Interviewer: The target is a plasmid stabilization system protein: MWQLSYRPEVEDDLFDAVAWYDDKRLGLGDEFLLEFMAGIQRIRDNPLLFAVATNGLRPCRLKRFSFLIHFDVDGNDILVVALMGGGRDDSGFVHRNG

The starting nanobody, numbered sequentially, is: EVQLVESGGGVVQPGRSLRLSCAASGFEISLRNLHWVRQAPGKGLEWIGNINPLGSANYNPSLKSLVTISRDDSTNTLYLQMNSLRAEDTAIYYCARADGYGSRGYNVNDFDSWGKGTLVTVSS

The two are predicted to dock like this:
């Protein structure tokens, strides 16, 4: 029903974070990746439950990590725009939604 | 124990299609960057392509129109679809897992797990 896709920049967002956590403790990268996948599943299940923020994107917070998945919904399309640490401003990624 | 087992090889006529499978155990294929590589008789390794945890596939430009990589996370299986097979596609086909998460592209020295390969022979 929903069609989910990713901006190309999300690969770097994700794998940079995974590598950072795995460097902190072996296996923590897997835990982060699983939390990201669980977040994507929550978005896929019901993306409209996530409120639109002032930047026009919808944030989904990972449960165990201070990261947000930023996505947009247009029709039946879900576009994952960014994965960012929770304290970062959005100037580096809002342009990706285009 | 991480294992990768290829199957679906055999003798096939030119112009036909073939789908190879790679059954994975000991890890979830959705959490790793997975690759197909082949080696023709008397030749070096040739990278075919990969699929990453986001489901994004990248291909050797010379093969891009002839191959498709996919996976089924519920059966933990990676696939290589090959079309319009030619004699030069005769090779042993391997699936491989990239070392950790940070492996980029197709440096085969960074692959930490390999299958034993499956032979495809394209012959009339």
């Amino acid at each position: 029903m929903w069609q989910l896709s990713y901006r190309p920049e999300v690969e770097d967002d994700l794998f940079d974070a995974v590598a950072w956590y795995d460097d902190k403790r072996l296996g923590l990268g897997d835990e982060f990746l699983l939390e990201f996948m669980a977040g994507i599943q929550r978005i896929r299940d019901n993306p409209l439950l996530f409120a639109v923020a002032t930047n026009g994107l919808r944030p989904c917070r990972l449960k165990r990590f201070s990261f947000l998945i930023h996505f947009d919904v247009d029709g039946n399309d879900i576009l994952v725009v960014a994965l960012m640490g929770g304290g970062r401003d959005d100037s580096g990624f809002v342009h990706r939604n285009g | 124990e991480v294992q990768l087992v290829e199957s679906g090889g055999g003798v096939v006529q030119p112009g036909r299609s073939l789908r190879l499978s790679c059954a994975a155990s000991g890890f979830e294929i959705s959490l790793r960057n997975l690759h197909w590589v082949r080696q023709a008789p008397g030749k070096g390794l040739e990278w075919i392509g990969n699929i990453n945890p986001l489901g994004s596939a990248n291909y050797n430009p010379s093969l891009k129109s002839l191959v498709t990589i996919s996976r089924d996370d519920s059966t933990n299986t990676l696939y290589l679809q090959m079309n319009s097979l030619r004699a030069e596609d005769t090779a042993i086909y391997y699936c491989a897992r990239a070392d950790g998460y940070g492996s980029r592209g197709y440096n085969v020295n960074d692959f930490d797990s390999w299958g034993k390969g499956t032979l495809v022979t394209v012959s009339s």

Designer: All structures and binding changes here are computed predictions, not laboratory measurements.

Interviewer: The first mutant combines P53W and Y101N. What do the original residues touch, and what happens?

Designer: Pro53 in CDR2 rests on target Phe15 and Leu33. Tyr101 in CDR3 lies against target Val18, Gly29 and Leu33 and hydrogen-bonds to Asp30. Predicted affinity is about unchanged, so the starting design stays. Trp53 adds target Leu14 and Val18, while Asn101 hydrogen-bonds to target Asp22 instead. Gains and losses may cancel.

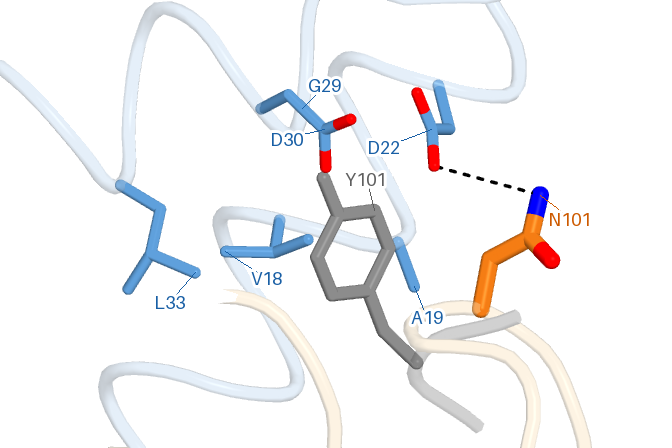
Y101N near target Asp22, Asp30 and Leu33, with the old side chain gray, the new one orange and target residues blue. Here and below, any dashes link polar atoms that lie close in one sampled model; the description keeps to bonds found in a majority of the models.

Interviewer: What about Y101R with G100V, at a CDR3 glycine with no steady contact?

Designer: The pair is expected to enhance affinity, giving the best design so far. Val100 covers target Phe15 and Val18, and Arg101 forms a salt bridge with target Asp22. Both hydrophobic burial and charge pairing plausibly help.

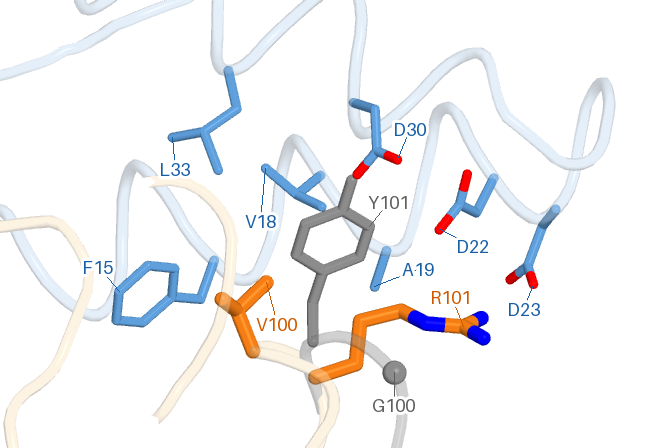
Y101R and G100V near target Phe15, Val18 and Asp22.

Interviewer: On that background, what do N52Y, S56G, A57L and N109E do?

Designer: In CDR2, Asn52 and Ser56 hydrogen-bond to target Glu11, and Asn52 also meets target Phe15. The other two make no steady contact. The predicted effect is strongly negative. Tyr52 still touches Glu11, but both hydrogen bonds disappear, and a new one from the binder's Leu54 backbone apparently cannot compensate.

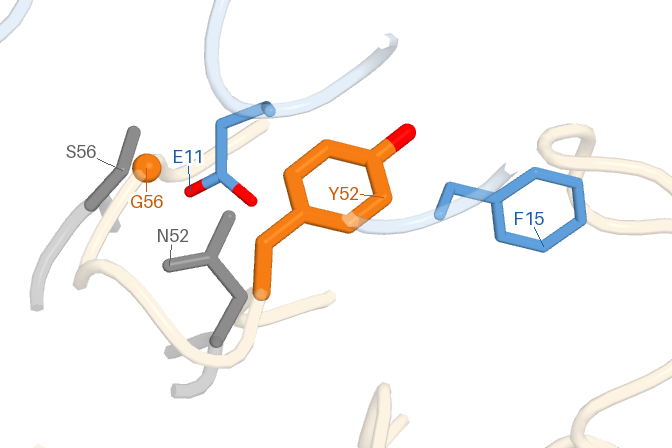
N52Y and S56G beside target Glu11 and Phe15.

Interviewer: And R32I with P53V?

Designer: Arg32 in CDR1 forms a salt bridge with target Asp30, and Pro53 sits on target Phe15 and Leu33. This mutant is expected to be a much weaker binder. Ile32 loses contact and Val53 moves to target Met37. Losing the original charge pair and packing probably matters, although binder Arg101 now reaches Asp30.

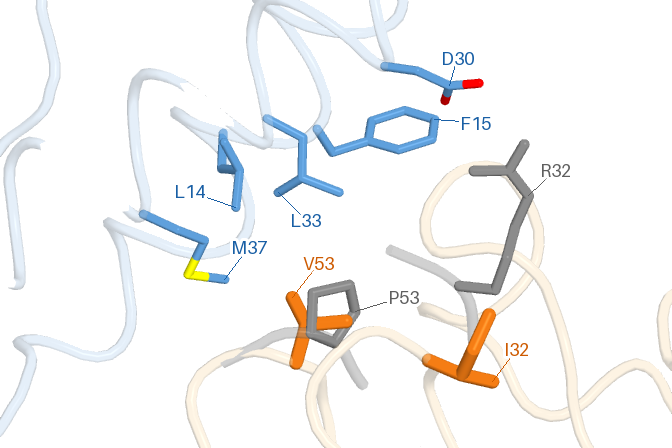
P53V and R32I with target Phe15, Asp30, Leu33 and Met37.

Interviewer: How about S30W, L31K and R32H in CDR1, plus S56H?

Designer: Ser30 grazes target Leu33 and Met37, and Leu31 lies on target Leu33 and Leu34. Arg32 and Ser56 hold target Asp30 and Glu11. The mutations are expected to reduce affinity. The binder shifts, with Trp30 reaching target Ile40 and Arg44, and Lys31 bonding to target Gln41. His56 keeps Glu11, but the new contacts seem not to repay those lost at Phe15 and Asp30.

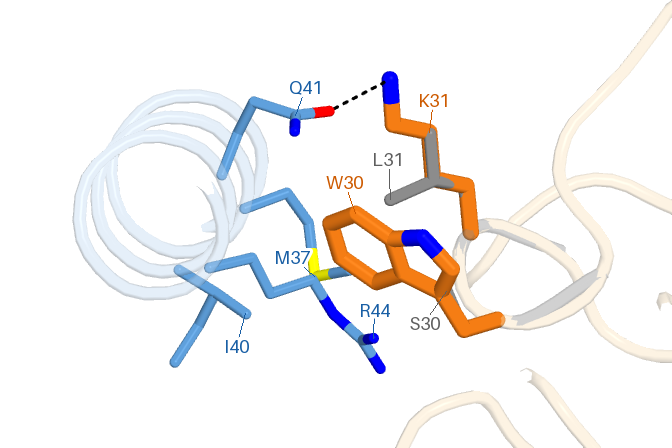
S30W and L31K near target Met37, Ile40, Gln41 and Arg44, with the old binder overlaid on the new pose.

Interviewer: What happens with L54F and R101N?

Designer: Leu54 in CDR2 nestles among target Tyr6, Glu11, Leu14 and Phe36, while Arg101 pairs with target Asp22. Predicted affinity falls sharply, and no reliable binding arrangement emerges. Phenylalanine may fit poorly, and asparagine cannot supply the charge.

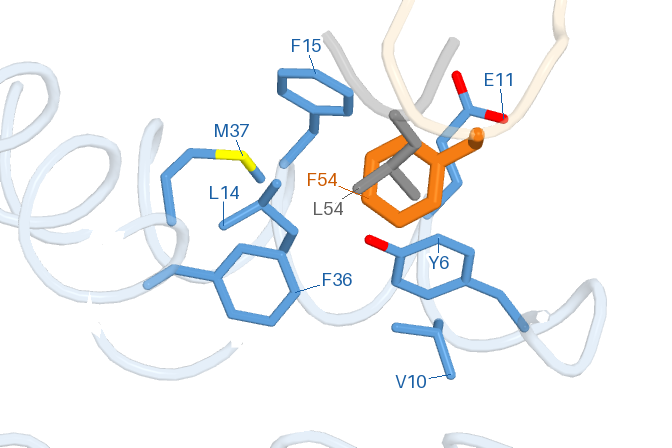
L54F among target Tyr6, Glu11, Leu14 and Phe36.

Interviewer: Next, L34M, N52Y, V100T and R104S?

Designer: The binder's Leu34 has no steady contact. Asn52 and Val100 share target Phe15, and Arg104 in CDR3 pairs with target Asp12. The predicted effect is strongly negative. With no dependable pose, I can only suspect the lost charge and the more polar residue at 100.

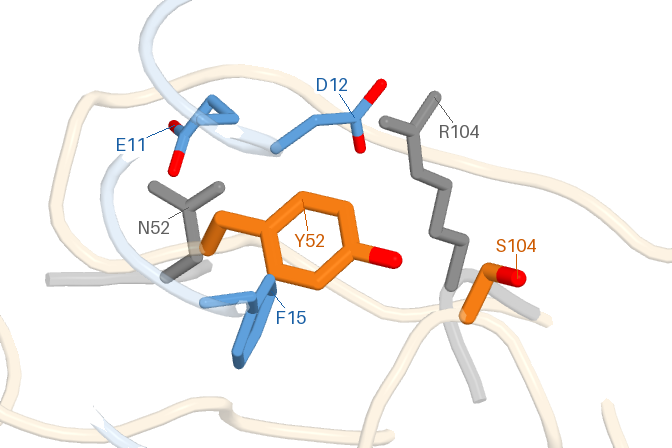
N52Y and R104S near target Glu11, Asp12 and Phe15.

Interviewer: What of E28D, R32Q, P53V and L54I?

Designer: Glu28 in CDR1 brushes target Leu34, Arg32 holds target Asp30, and Pro53 and Leu54 cover the hydrophobic patch. These mutations are expected to reduce affinity greatly. The pose shifts, and Asp28 pairs with target Arg44. Ile54 keeps leucine's partners, so the likelier trouble is the loosened grip of binder positions 31, 32 and 53.

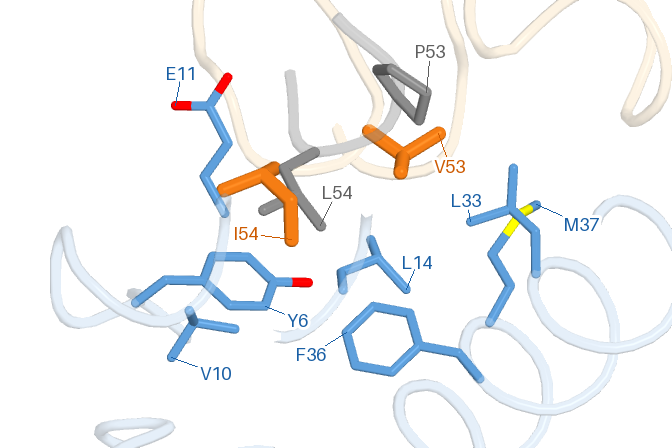
L54I and P53V with target Tyr6, Leu14, Leu33 and Phe36.

Interviewer: And N52Y, N58S, V100P and G102L?

Designer: Asn52 bonds to target Glu11 and Val100 covers target Phe15 and Val18, while Asn58 and Gly102 lack steady partners. A much weaker binder is expected. Its placement is uncertain, but adding proline and removing glycine could distort CDR3.

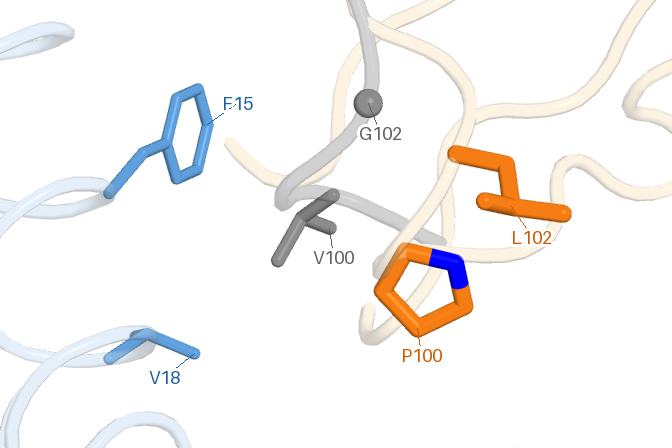
V100P and G102L overlaid on the earlier pose, near target Phe15 and Val18.

Interviewer: R104S replaces the partner of target Asp12, and N109E changes a noncontacting CDR3 residue. How do they fare together?

Designer: The predicted effect is strongly negative, with no trustworthy pose. Both make the binder more negative, which probably suits this acidic surface poorly.

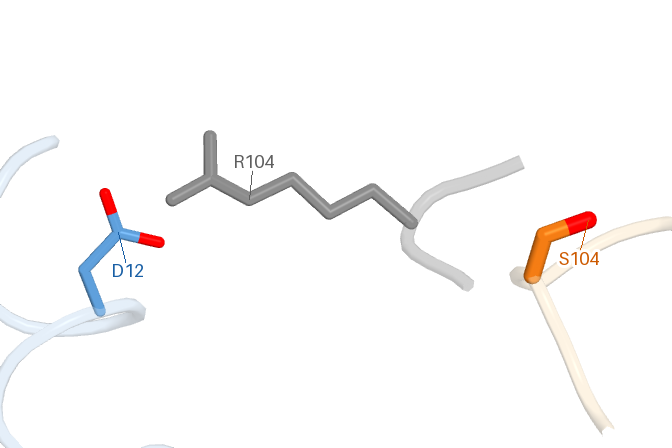
R104S overlaid on the earlier pose, beside target Asp12.

Interviewer: What about L31R, N52T, L54I and R104G?

Designer: Leu31 and Leu54 provide hydrophobic packing, while Asn52 and Arg104 engage target Glu11 and Asp12. Affinity is expected to drop steeply. No clear arrangement is predicted, and too many contact residues change to blame any one.

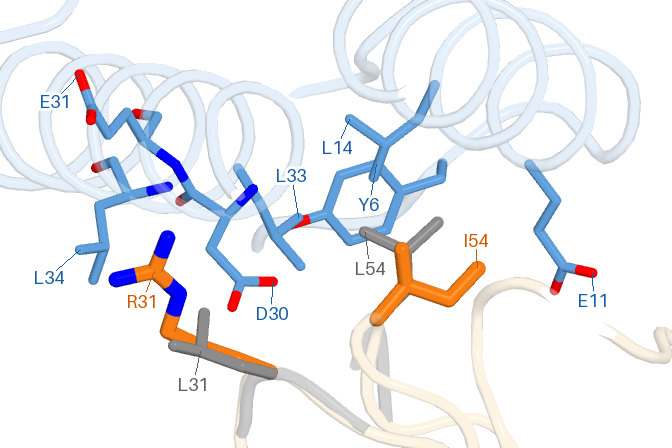
L54I and L31R overlaid on the earlier pose, near target Tyr6, Leu14, Leu33 and Leu34.

Interviewer: And S30I, S56R, S103L and N109G?

Designer: Ser30 skims target Met37 and Ser56 bonds to target Glu11. Ser103 and Asn109 in CDR3 have no steady partners. The predicted effect is positive, making this the best design so far. Ile30 settles on Met37, Arg56 forms a salt bridge with Glu11, and Leu103 covers target Phe15 and Val18. Binder Arg104 adds target Phe15 and Asp16, though Val100 leaves Phe15. Added packing and charge pairing probably share the credit.

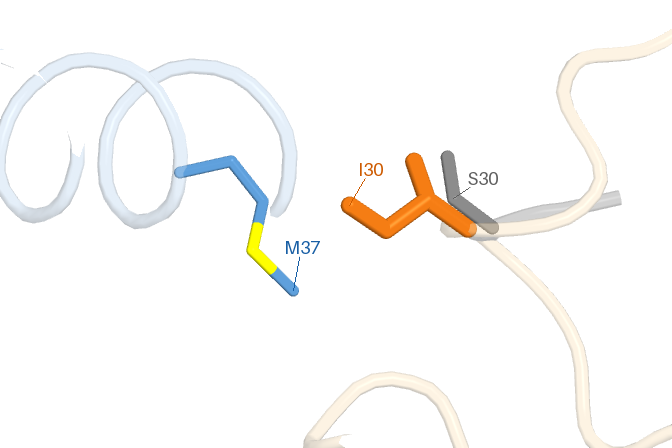
S30I beside target Met37.

Interviewer: From there, what do R32K and R104K do?

Designer: The arginines pair with target Asp30, and with Asp12 and Asp16, respectively. The lysines are expected to reduce affinity greatly. Lys32 hardly reaches Asp30, and Lys104 has no steady contact. Charge alone seems insufficient without arginine's reach and broad hydrogen-bonding group.

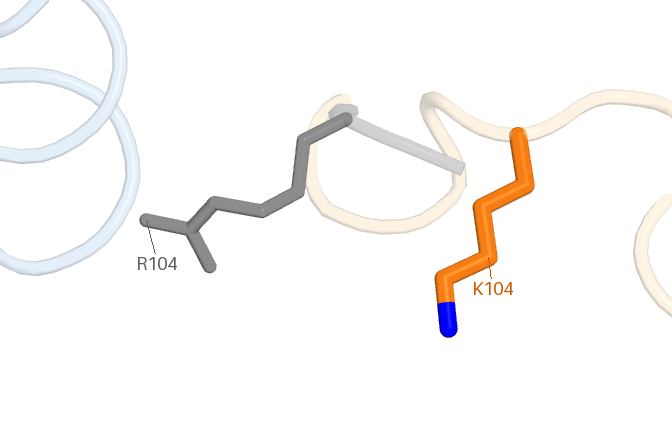
R104K, with the old binder overlaid on the new pose.

Interviewer: How about P53V with L103W?

Designer: Both original residues touch target Phe15, with Pro53 also on target Leu33 and Leu103 on target Val18. This is expected to be a much weaker binder. Val53 keeps only Leu33, while Trp103 trades Val18 for target Glu11 and Leu14. Either could spoil the fit around Phe15.

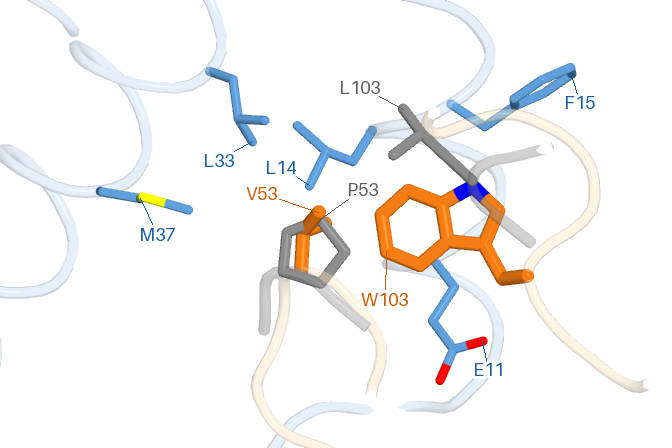
L103W and P53V near target Glu11, Leu14, Phe15 and Leu33, with the old binder overlaid on the new pose.

Interviewer: What follows from R32T, R56L, L103D and R104F?

Designer: The arginines all form salt bridges, and Leu103 covers target Phe15 and Val18. The predicted effect is strongly negative, without a settled pose. Removing those charges and putting an acid against a hydrophobic patch are both plausible causes.

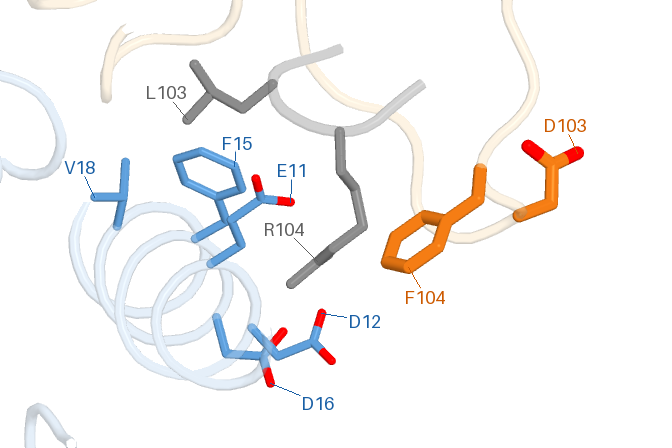
R104F and L103D overlaid on the earlier pose, near target Asp12, Phe15, Asp16 and Val18.

Interviewer: And L31I with R104Y?

Designer: Leu31 touches target Asp30, Leu33 and Leu34, while Arg104 spans target Asp12, Phe15 and Asp16. Much lower affinity is expected, and the binder cannot be placed reliably. Tyrosine cannot replace the salt bridges, though isoleucine's branching may also contribute.

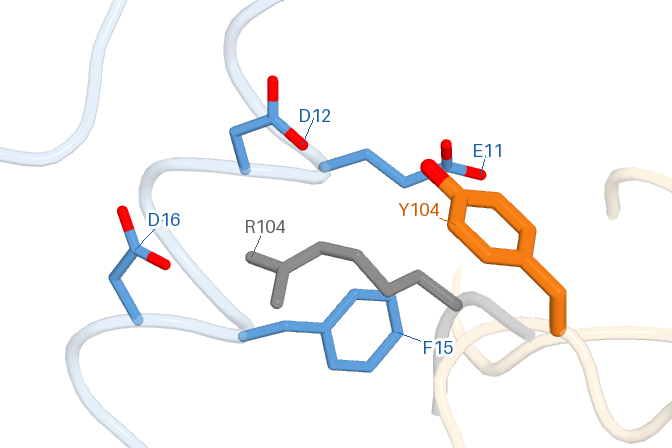
R104Y near target Asp12, Phe15 and Asp16.

Interviewer: E28L and D99P change CDR1 and CDR3 residues that now lack steady contacts. What is the result?

Designer: They are expected to enhance affinity and are carried forward. Leu28 only grazes target Leu34, Pro99 has no steady partner, and binder Val100 gains target Asp22. These contacts explain little. Removing two acids or stiffening CDR3 might help.

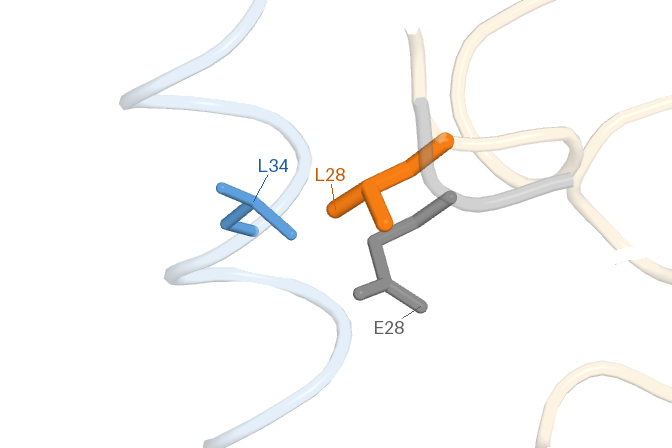
E28L beside target Leu34.

Interviewer: What about N52Y, N58S, Y106T and V108I?

Designer: Only Asn52 has steady contacts, with target Glu11 and Phe15. This mutant is expected to be a stronger binder and is kept. Tyr52 lies against both without the hydrogen bond. Binder Leu54 gains target Met37, and Arg104 bonds to the backbone of target Asp12. N52Y also appears in mutants predicted to be far weaker, so its companions or the background probably matter.

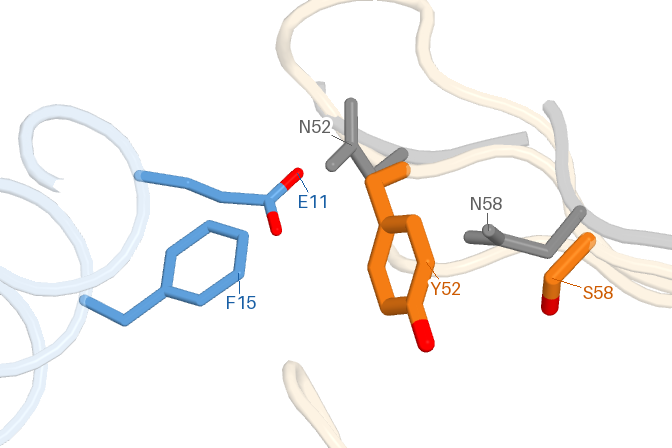
N52Y and N58S with target Glu11 and Phe15.

Interviewer: Which design is best overall?

Designer: That last mutant, predicted to bind far better than the start: EVQLVESGGGVVQPGRSLRLSCAASGFLIILRNLHWVRQAPGKGLEWIGNIYPLGRASYNPSLKSLVTISRDDSTNTLYLQMNSLRAEDTAIYYCARAPVRGLRGTNIGDFDSWGKGTLVTVSS

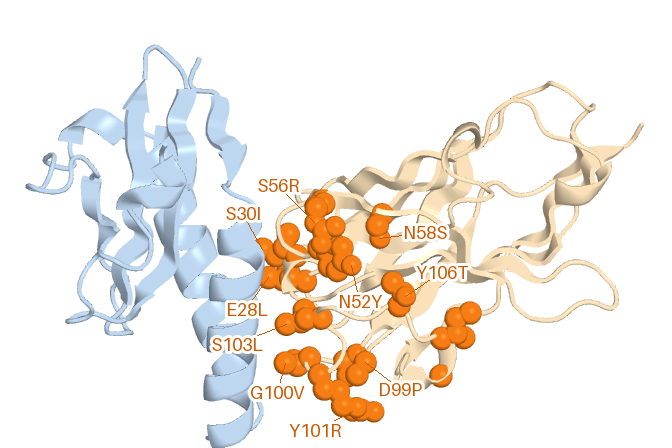
The final complex, with the target pale blue, the binder pale orange and side chains that differ from the start as orange spheres.

Interviewer: So what does this target want from a binder?

Designer: The predictions favor hydrophobic packing bordered by arginines. Binder Ile30, Leu31, Pro53, Leu54 and Leu103 cover the target patch that includes Leu14, Phe15, Val18, Leu33 and Met37, and tyrosine at 52 can join them. Binder Arg32 pairs with target Asp30, Arg56 with Glu11, and Arg104 with Asp12 and Asp16.

They disfavor replacing Arg32 or Arg104, even with lysines, and putting valine at 53 or extra acids in CDR3. Every mutant altering Leu31 or Leu54 is also predicted to be weaker. Because the mutations always come in groups, these preferences for single positions remain inferences.